Q: The target is carboxypeptidase inhibitor: MKFLLFCAMCILVYGNSEDDFCEIDSIEQEDPCRREGGLCTVAEDCPSDIRARTGLCPKQQKDGIECCYGVSVKETRCRKHGGECFSKGYCSQSLIYEEASDCPEGNDCCILV

The starting minibinder is: SREEFEAVVERMERAVRDAGFEIDEVVRPEDRYRAAVLVVKVPRADIRRLLEALRRASREAYEEFADNPNLRIIIHADREDRTVRVAVMDLGPQ

Predicted starting complex, target first:
């Protein structure tokens, strides 16, 4: 039985993180939000105490997009958090963003180097 | 321009101080980039008040320098680390 094709498709489809990043990158950044220093983000992915005023992303508000003073909780890419990938041992432990998903093996994401 | 970039950095610094907070660190990645990050350590109870001051300063900066399409101000609050970061960038030619 050749049901391994289903598993091969799962192997070829990289994890849910890439789908989340595509979704995040597809969100249009709108001027009202940008002018207040925020980012248009899926409202459910922005903690309520750092959420900006409602309606600052008016073109996308019907799609559940609102302005956020932070990155989406689904965002794990190092540069999107203000970091850079460096070889292990380079970065002080206190500056490492350990949840970074996109640094090469053997590297750490070092915040604000 | 460099002058516009530095004026915006100063405006955002003033907004932090006028709200009653101290700037913990100013990070400038490389001299060739017009970029600066203000790092403000702030108790969780005070995060909203600081964010209000920063959003107003951001709007004022964009209004003052409306003819600079390369100006970017990003406000990023991290409740768990009790940190608010304000990035100011001018993405134009050096």
């Amino acid at each position: 039985m050749k049901f391994l094709l289903f598993c091969a498709m799962c192997i070829l489809v990289y994890g849910n993180s890439e789908d989340d990043f595509c979704e995040i990158d597809s969100i249009e950044q709108e001027d009202p939000c940008r002018r207040e220093g925020g980012l248009c983000t899926v409202a459910e992915d922005c903690p309520s105490d750092i959420r900006a005023r409602t309606g600052l992303c008016p073109k996308q508000q019907k799609d559940g997009i609102e302005c956020c003073y932070g990155v989406s909780v689904k965002e794990t890419r190092c540069r999107k958090h203000g970091g850079e990938c460096f070889s292990k041992g380079y970065c002080s432990q206190s500056l490492i963003y350990e949840e970074a998903s996109d640094c090469p093996e053997g590297n750490d994401c070092c915040i604000l180097v | 321009s460099r002058e516009e970039f530095e004026a915006v950095v100063e405006r955002m610094e003033r907004a932090v101080r006028d709200a009653g907070f101290e700037i913990d660190e100013v990070v400038r990645p490389e001299d060739r980039y017009r970029a600066a990050v203000l790092v403000v350590k702030v108790p969780r109870a005070d995060i909203r008040r600081l964010l209000e001051a920063l959003r107003r300063a951001s709007r004022e900066a964009y209004e003052e320098f409306a003819d600079n399409p390369n100006l970017r101000i990003i406000i990023h609050a991290d409740r768990e680390d009790r940190t608010v970061r304000v990035a100011v960038m001018d993405l134009g030619p050096q």

All structures and binding effects here are computed predictions, not measurements.

What does Tyr62→Gln do in the binder's second helix?

A: It ranks far worse than the start. Tyr62 rests against target Arg34 and Arg35, and with glutamine no reliable complex is predicted. The broad ring probably gives those long side chains a surface that glutamine cannot supply.

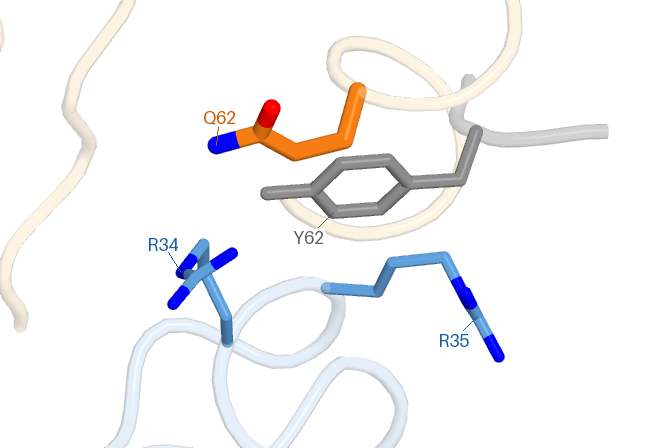
Tyr62→Gln beside target Arg34 and Arg35, with the old side chain gray, the new one orange and target residues blue. In every panel, a dashed line is a polar contact in that particular model; some don't hold up in repeat predictions, and the text doesn't count them.

Q: How about Arg55→Glu in that helix, with Ile75→Trp in the third strand?

A: This design ranks far worse than the start, and its placement is uncertain. Originally, Arg55 forms a salt bridge with target Glu36, while Ile75 lies against target Gly37 and Tyr69, sharing a backbone hydrogen bond with the glycine. Charge reversal and crowding could both contribute.

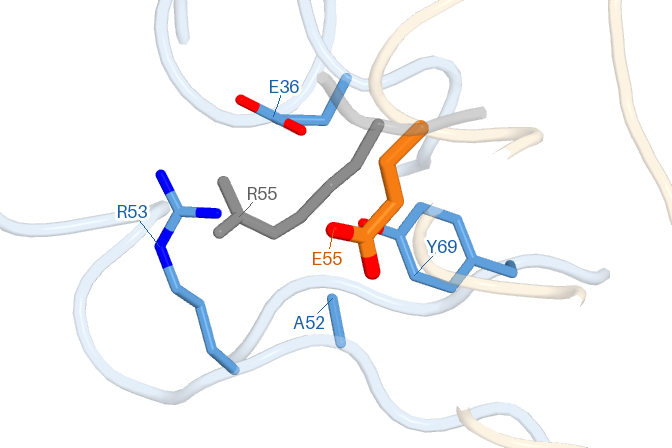
Arg55→Glu with target Glu36, Arg53 and Tyr69.

Q: And Val27→Met in the first strand, with Arg79→Tyr in a loop?

A: Together they rank far worse than the start, with no dependable binding geometry. Val27 has no steady target contact, but Arg79 makes a salt bridge with target Asp49 that tyrosine cannot form. The two effects cannot be separated here.

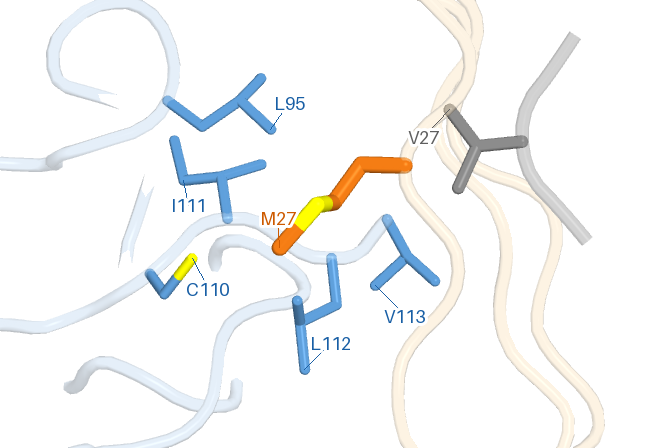
Val27→Met with target Leu95, Ile111, Leu112 and Val113.

Q: What of Val37→Phe in the second strand, plus Arg55→Val?

A: The pair ranks far worse than the start and cannot be placed reliably. Val37 originally touches target Leu112. Phenylalanine adds bulk there, while valine at binder position 55 has no charge to offer target Glu36. Either could matter.

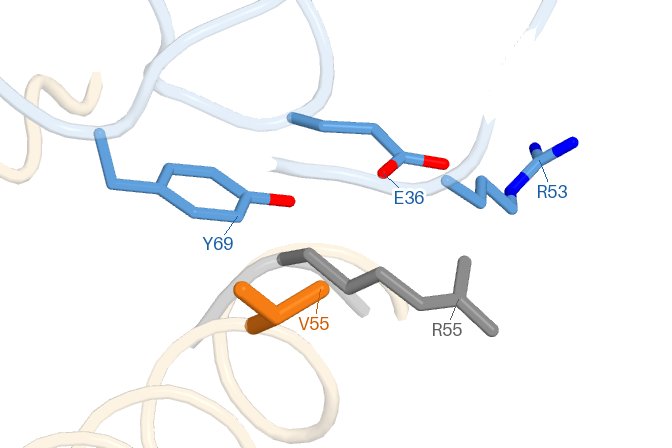
Arg55→Val with target Glu36, Arg53 and Tyr69.

Q: What does Arg55→Glu do alone?

A: It ranks worse than the start. The glutamate touches and hydrogen-bonds to target Tyr69, but the salt bridge to target Glu36 gives way to neighboring negative charges, which apparently outweighs that gain. The steeper drop when Ile75→Trp accompanies it suggests that tryptophan does its own harm.

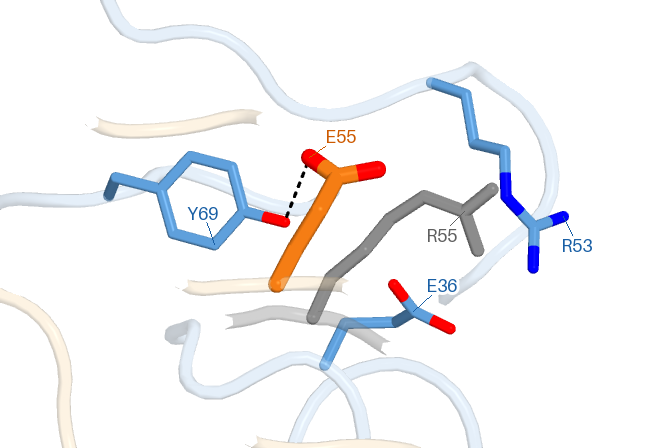
Arg55→Glu near target Glu36, Arg53 and Tyr69.

Q: How does Ile73→Glu fare in the third strand?

A: Against the start it ranks far worse, and no trustworthy complex emerges. Ile73 only grazes target Arg34 and Gly37, so contacts explain little. Replacing a hydrophobic side chain with a charged one may disturb the binder's own packing.

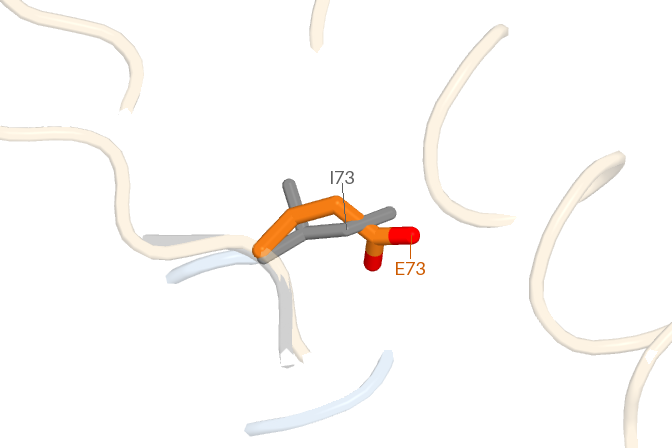
Ile73→Glu, with the variant overlaid on the earlier design's pose and no target residue close enough to draw.

Q: Suppose Arg55→Glu comes with His76→Ser in the third strand?

A: That design ranks worse than the start. Glu55 again bonds to target Tyr69 while sitting near the negative Glu36. Binder His76 leans on target Gly70, whereas the smaller serine just brushes it and Tyr69. Since Arg55→Glu also ranks worse alone, serine's part is unclear.

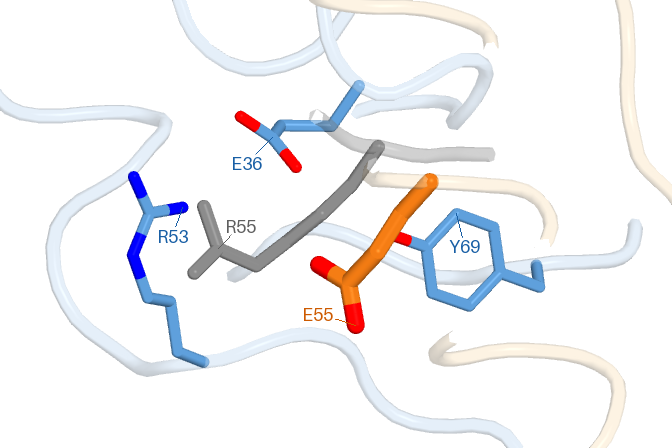
Arg55→Glu among target Glu36, Arg53 and Tyr69.

Q: What about Arg79→Glu in its loop?

A: It ranks worse than the start. The side chain still touches target Asp49, but a salt bridge becomes a meeting of two acids. Repulsion is the likely cost, despite a new contact between binder Pro29 and target Leu112.

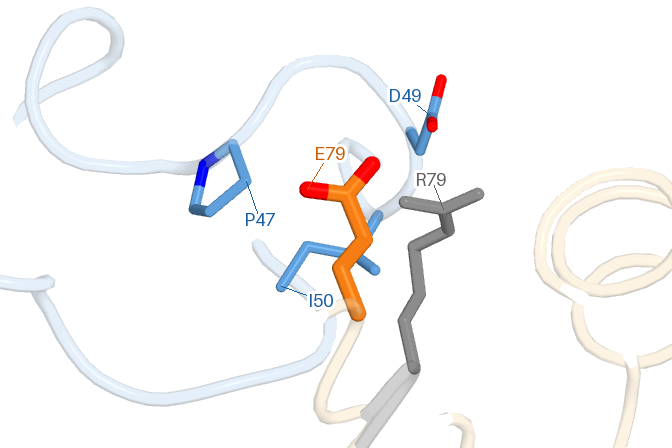
Arg79→Glu with target Pro47, Asp49 and Ile50.

Q: And Val8→Ala in the first helix?

A: The ranking is about the same, so the start remains the running best. Neither side chain steadily touches the target. Elsewhere, binder Glu25 gains a hydrogen bond to target Ser92 without evident benefit.

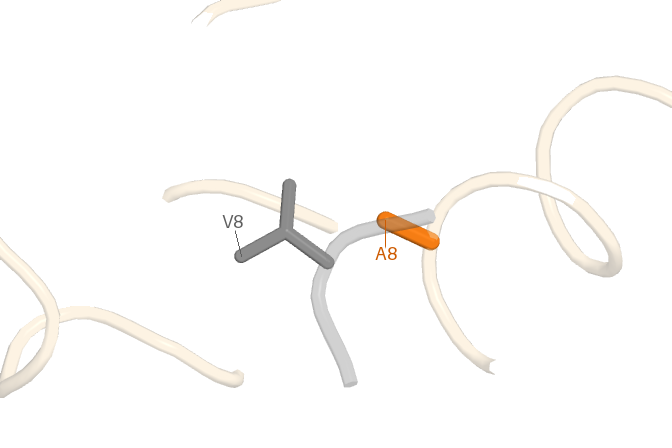
Val8→Ala, with no target residue near enough to show.

Q: Where does Arg72→Asp, in the third strand, land?

A: It ranks far worse than the start, with no convincing placement. Arg72 sits near the likewise positive target Arg34, so an acid might seem suitable. The contacts do not explain the drop.

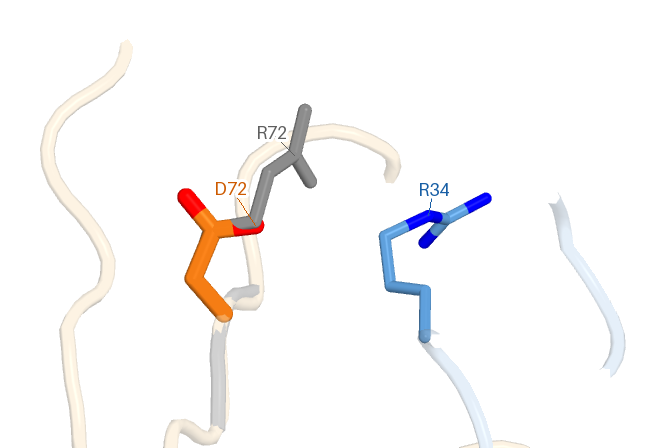
Arg72→Asp near target Arg34, with the variant overlaid on the earlier design's pose.

Q: What happens with Asp81→Lys, in a loop?

A: This ranks far better and becomes the running best. Asp81 has no steady partner, whereas lysine hydrogen-bonds to the backbone of target Ile96. Its longer reach and donor amine plausibly add an anchor. The bond from binder Glu25 to target Ser92 also appears.

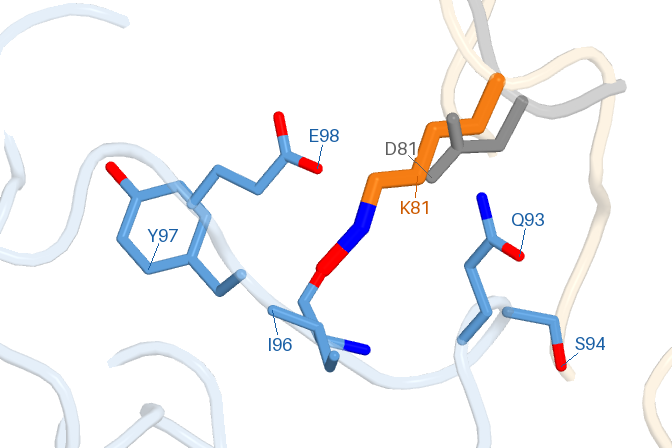
Asp81→Lys with target Ser94, Ile96 and Glu98.

Q: What about Ile74→Arg in the third strand, with Arg79→Pro?

A: The design ranks better, and both substitutions join the running best. Ile74 only skims target Gly37, while arginine rests against target Leu39. Proline gives up the salt bridge but fits against target Asp49 and Ile50, and binder Arg44 now pairs with Asp49, perhaps compensating. Neither substitution can be credited alone.

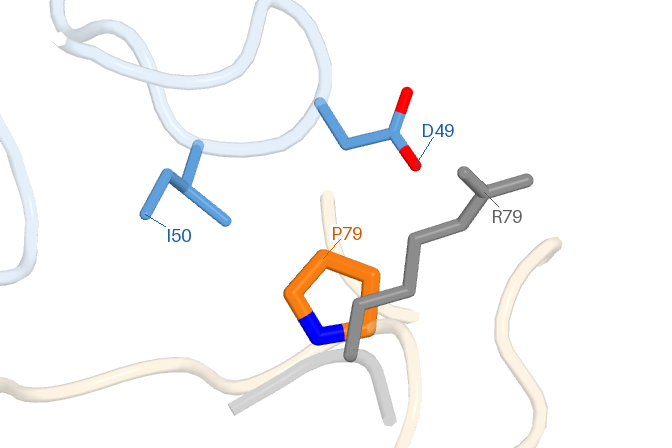
Arg79→Pro beside target Asp49 and Ile50.

Q: And Arg55→Lys with Ser58→Val, both in the second helix?

A: They rank worse than the running best. Lysine touches target Glu36 and Tyr69 but lacks arginine's salt bridge. Valine has no hydroxyl to keep serine's hydrogen bonds to the backbone of target Arg35 and Gly37. Either loss could be responsible.

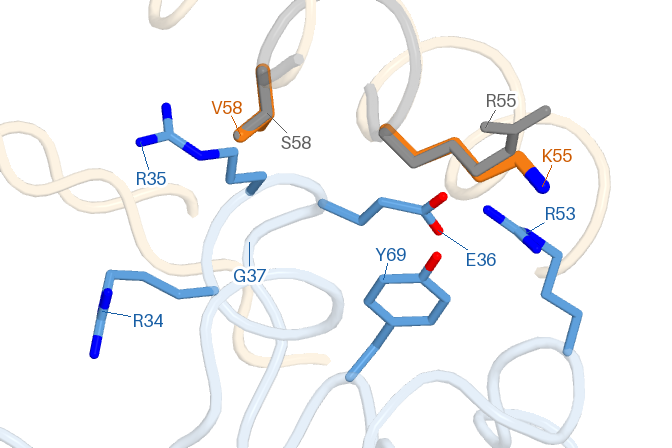
Arg55→Lys and Ser58→Val with target Arg35, Glu36, Gly37 and Tyr69.

Q: How do Asp31→Leu in a loop and Val39→Ile in the second strand compare?

A: This pair ranks better and is carried forward. Asp31 has no steady target contact, and leucine only grazes target Glu84, Leu112 and Val113. Binder position 39 has no steady partner either way, while binder Arg48 gains a hydrogen bond to the backbone of target Ser48. Removing an acid near Glu84 may help, but the contacts leave the cause open.

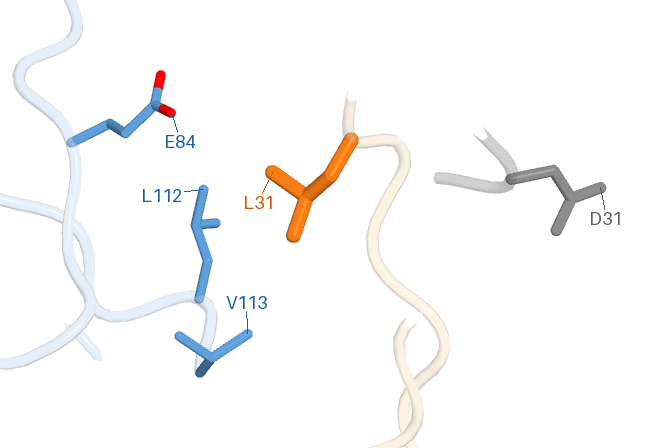
Asp31→Leu near target Glu84, Leu112 and Val113, with the old binder overlaid on the new pose.

Q: What does Pro29→Ile do in its loop?

A: It ranks worse than the running best. Both residues touch target Leu112. Binder Arg32 gains a salt bridge with target Glu84, while binder Arg48 loses its bond to target Ser48. Proline's rigidity may hold the loop in a useful shape.

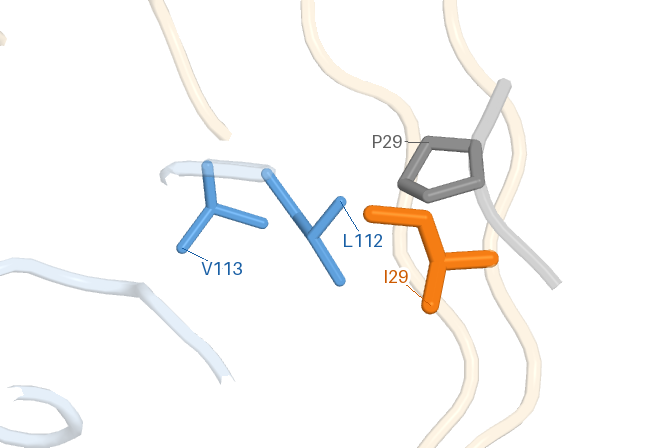
Pro29→Ile beside target Leu112 and Val113.

Q: And Arg55→Tyr with Arg59→Tyr, in the second helix?

A: Compared with the running best, this ranks far worse and yields no reliable complex. Both arginines form salt bridges with target Glu36, so two neutral rings probably leave that acid without a charged partner.

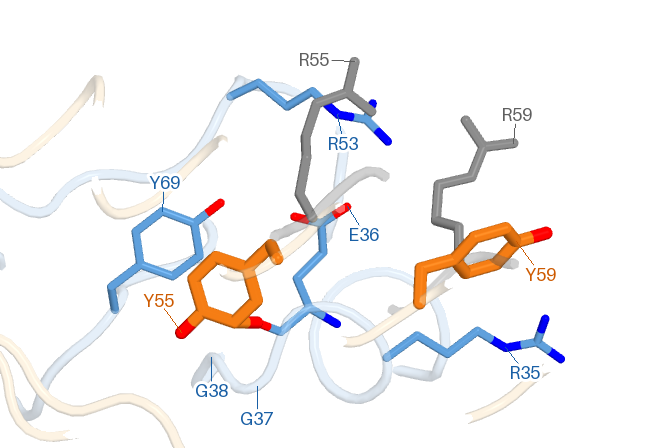
Arg55→Tyr and Arg59→Tyr with target Arg35, Glu36, Arg53 and Tyr69.

Q: What of Arg85→Ile in the fourth strand?

A: It ranks far worse than the running best. Arginine lies against target Ile111 and hydrogen-bonds to the backbone of target Val113. Isoleucine touches target Leu95 instead, and its side chain cannot donate that bond, which likely loosens the hold on the target's tail.

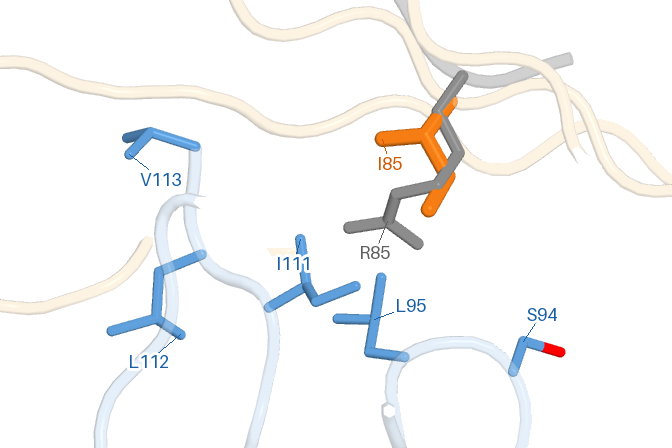
Arg85→Ile with target Leu95, Ile111 and Val113.

Q: Suppose the second helix takes Arg44→Lys and Arg55→Leu?

A: That design ranks far worse than the running best. Lysine scarcely reaches target Asp49, and leucine touches target Glu36 and Tyr69 without offering a charge. Two salt bridges disappear, along with binder Arg85's bond to target Val113, and any of these losses could contribute.

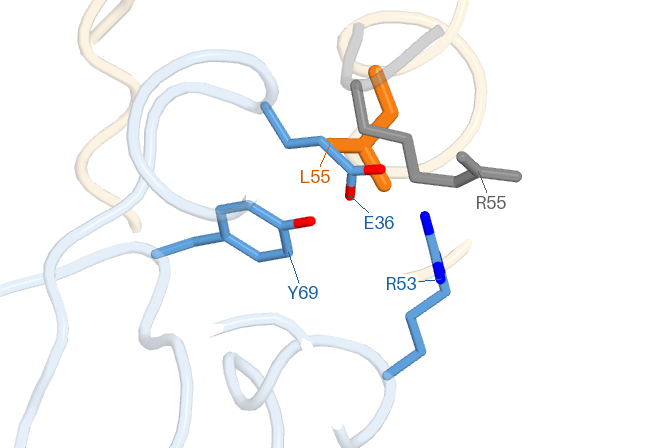
Arg55→Leu among target Glu36, Arg53 and Tyr69.

Q: How does Val37→Phe fare alone?

A: It ranks worse than the running best. Valine touches target Val113, while the ring also reaches target Leu95, Ile111 and Leu112. However, binder Pro29, Tyr62 and Arg85 each lose a contact, suggesting that the extra bulk shifts the fit.

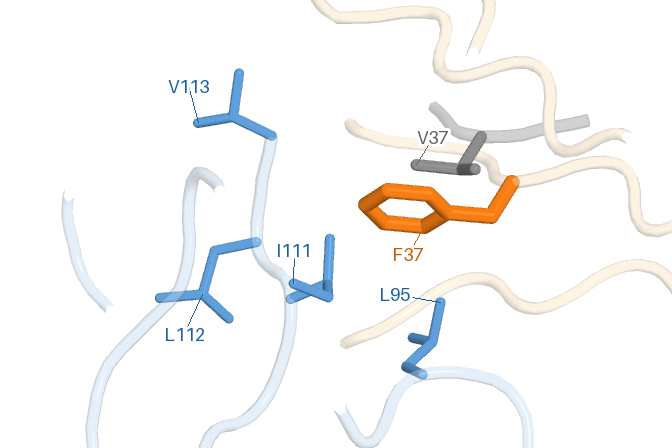
Val37→Phe with target Leu95, Ile111, Leu112 and Val113.

Q: Which design is best overall?

A: The one carrying Asp31→Leu, Val39→Ile, Ile74→Arg, Arg79→Pro and Asp81→Lys. It ranks far better than the start, with a confidently predicted interface, although Lys81's bond to target Ile96 is no longer among its steady contacts.

Its sequence is: SREEFEAVVERMERAVRDAGFEIDEVVRPELRYRAAVLIVKVPRADIRRLLEALRRASREAYEEFADNPNLRIRIHADPEKRTVRVAVMDLGPQ

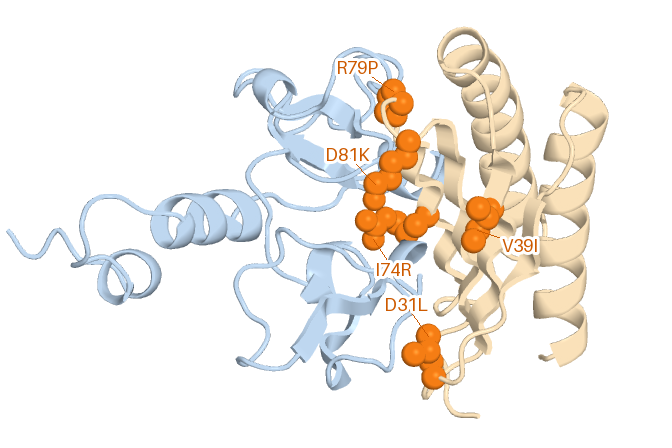
The final complex, with the target pale blue, the binder pale orange and side chains that differ from the start as orange spheres.

Q: What does this target want from a binder?

A: The predictions favor a second helix with Arg55 and Arg59 pairing with target Glu36, and Arg44 with target Asp49. It also offers Ser58's small hydroxyl to the target backbone and Tyr62's ring to target Arg34 and Arg35.

In the third strand, hydrophobic Ile75 and small Ala77 make backbone hydrogen bonds with target Gly37 and Tyr69, flanked by binder Arg74 and Pro79. At the target's tail, the predictions favor compact Pro29 and Val37 and the hydrogen-bonding Arg85. They also prefer lysine to aspartate at binder position 81.

They disfavor acids at binder positions 55, 72, 73 and 79, large rings at 37 and probably 75, and trading salt bridges or hydrogen bonds for hydrophobic contact when nothing else takes over the polar partner.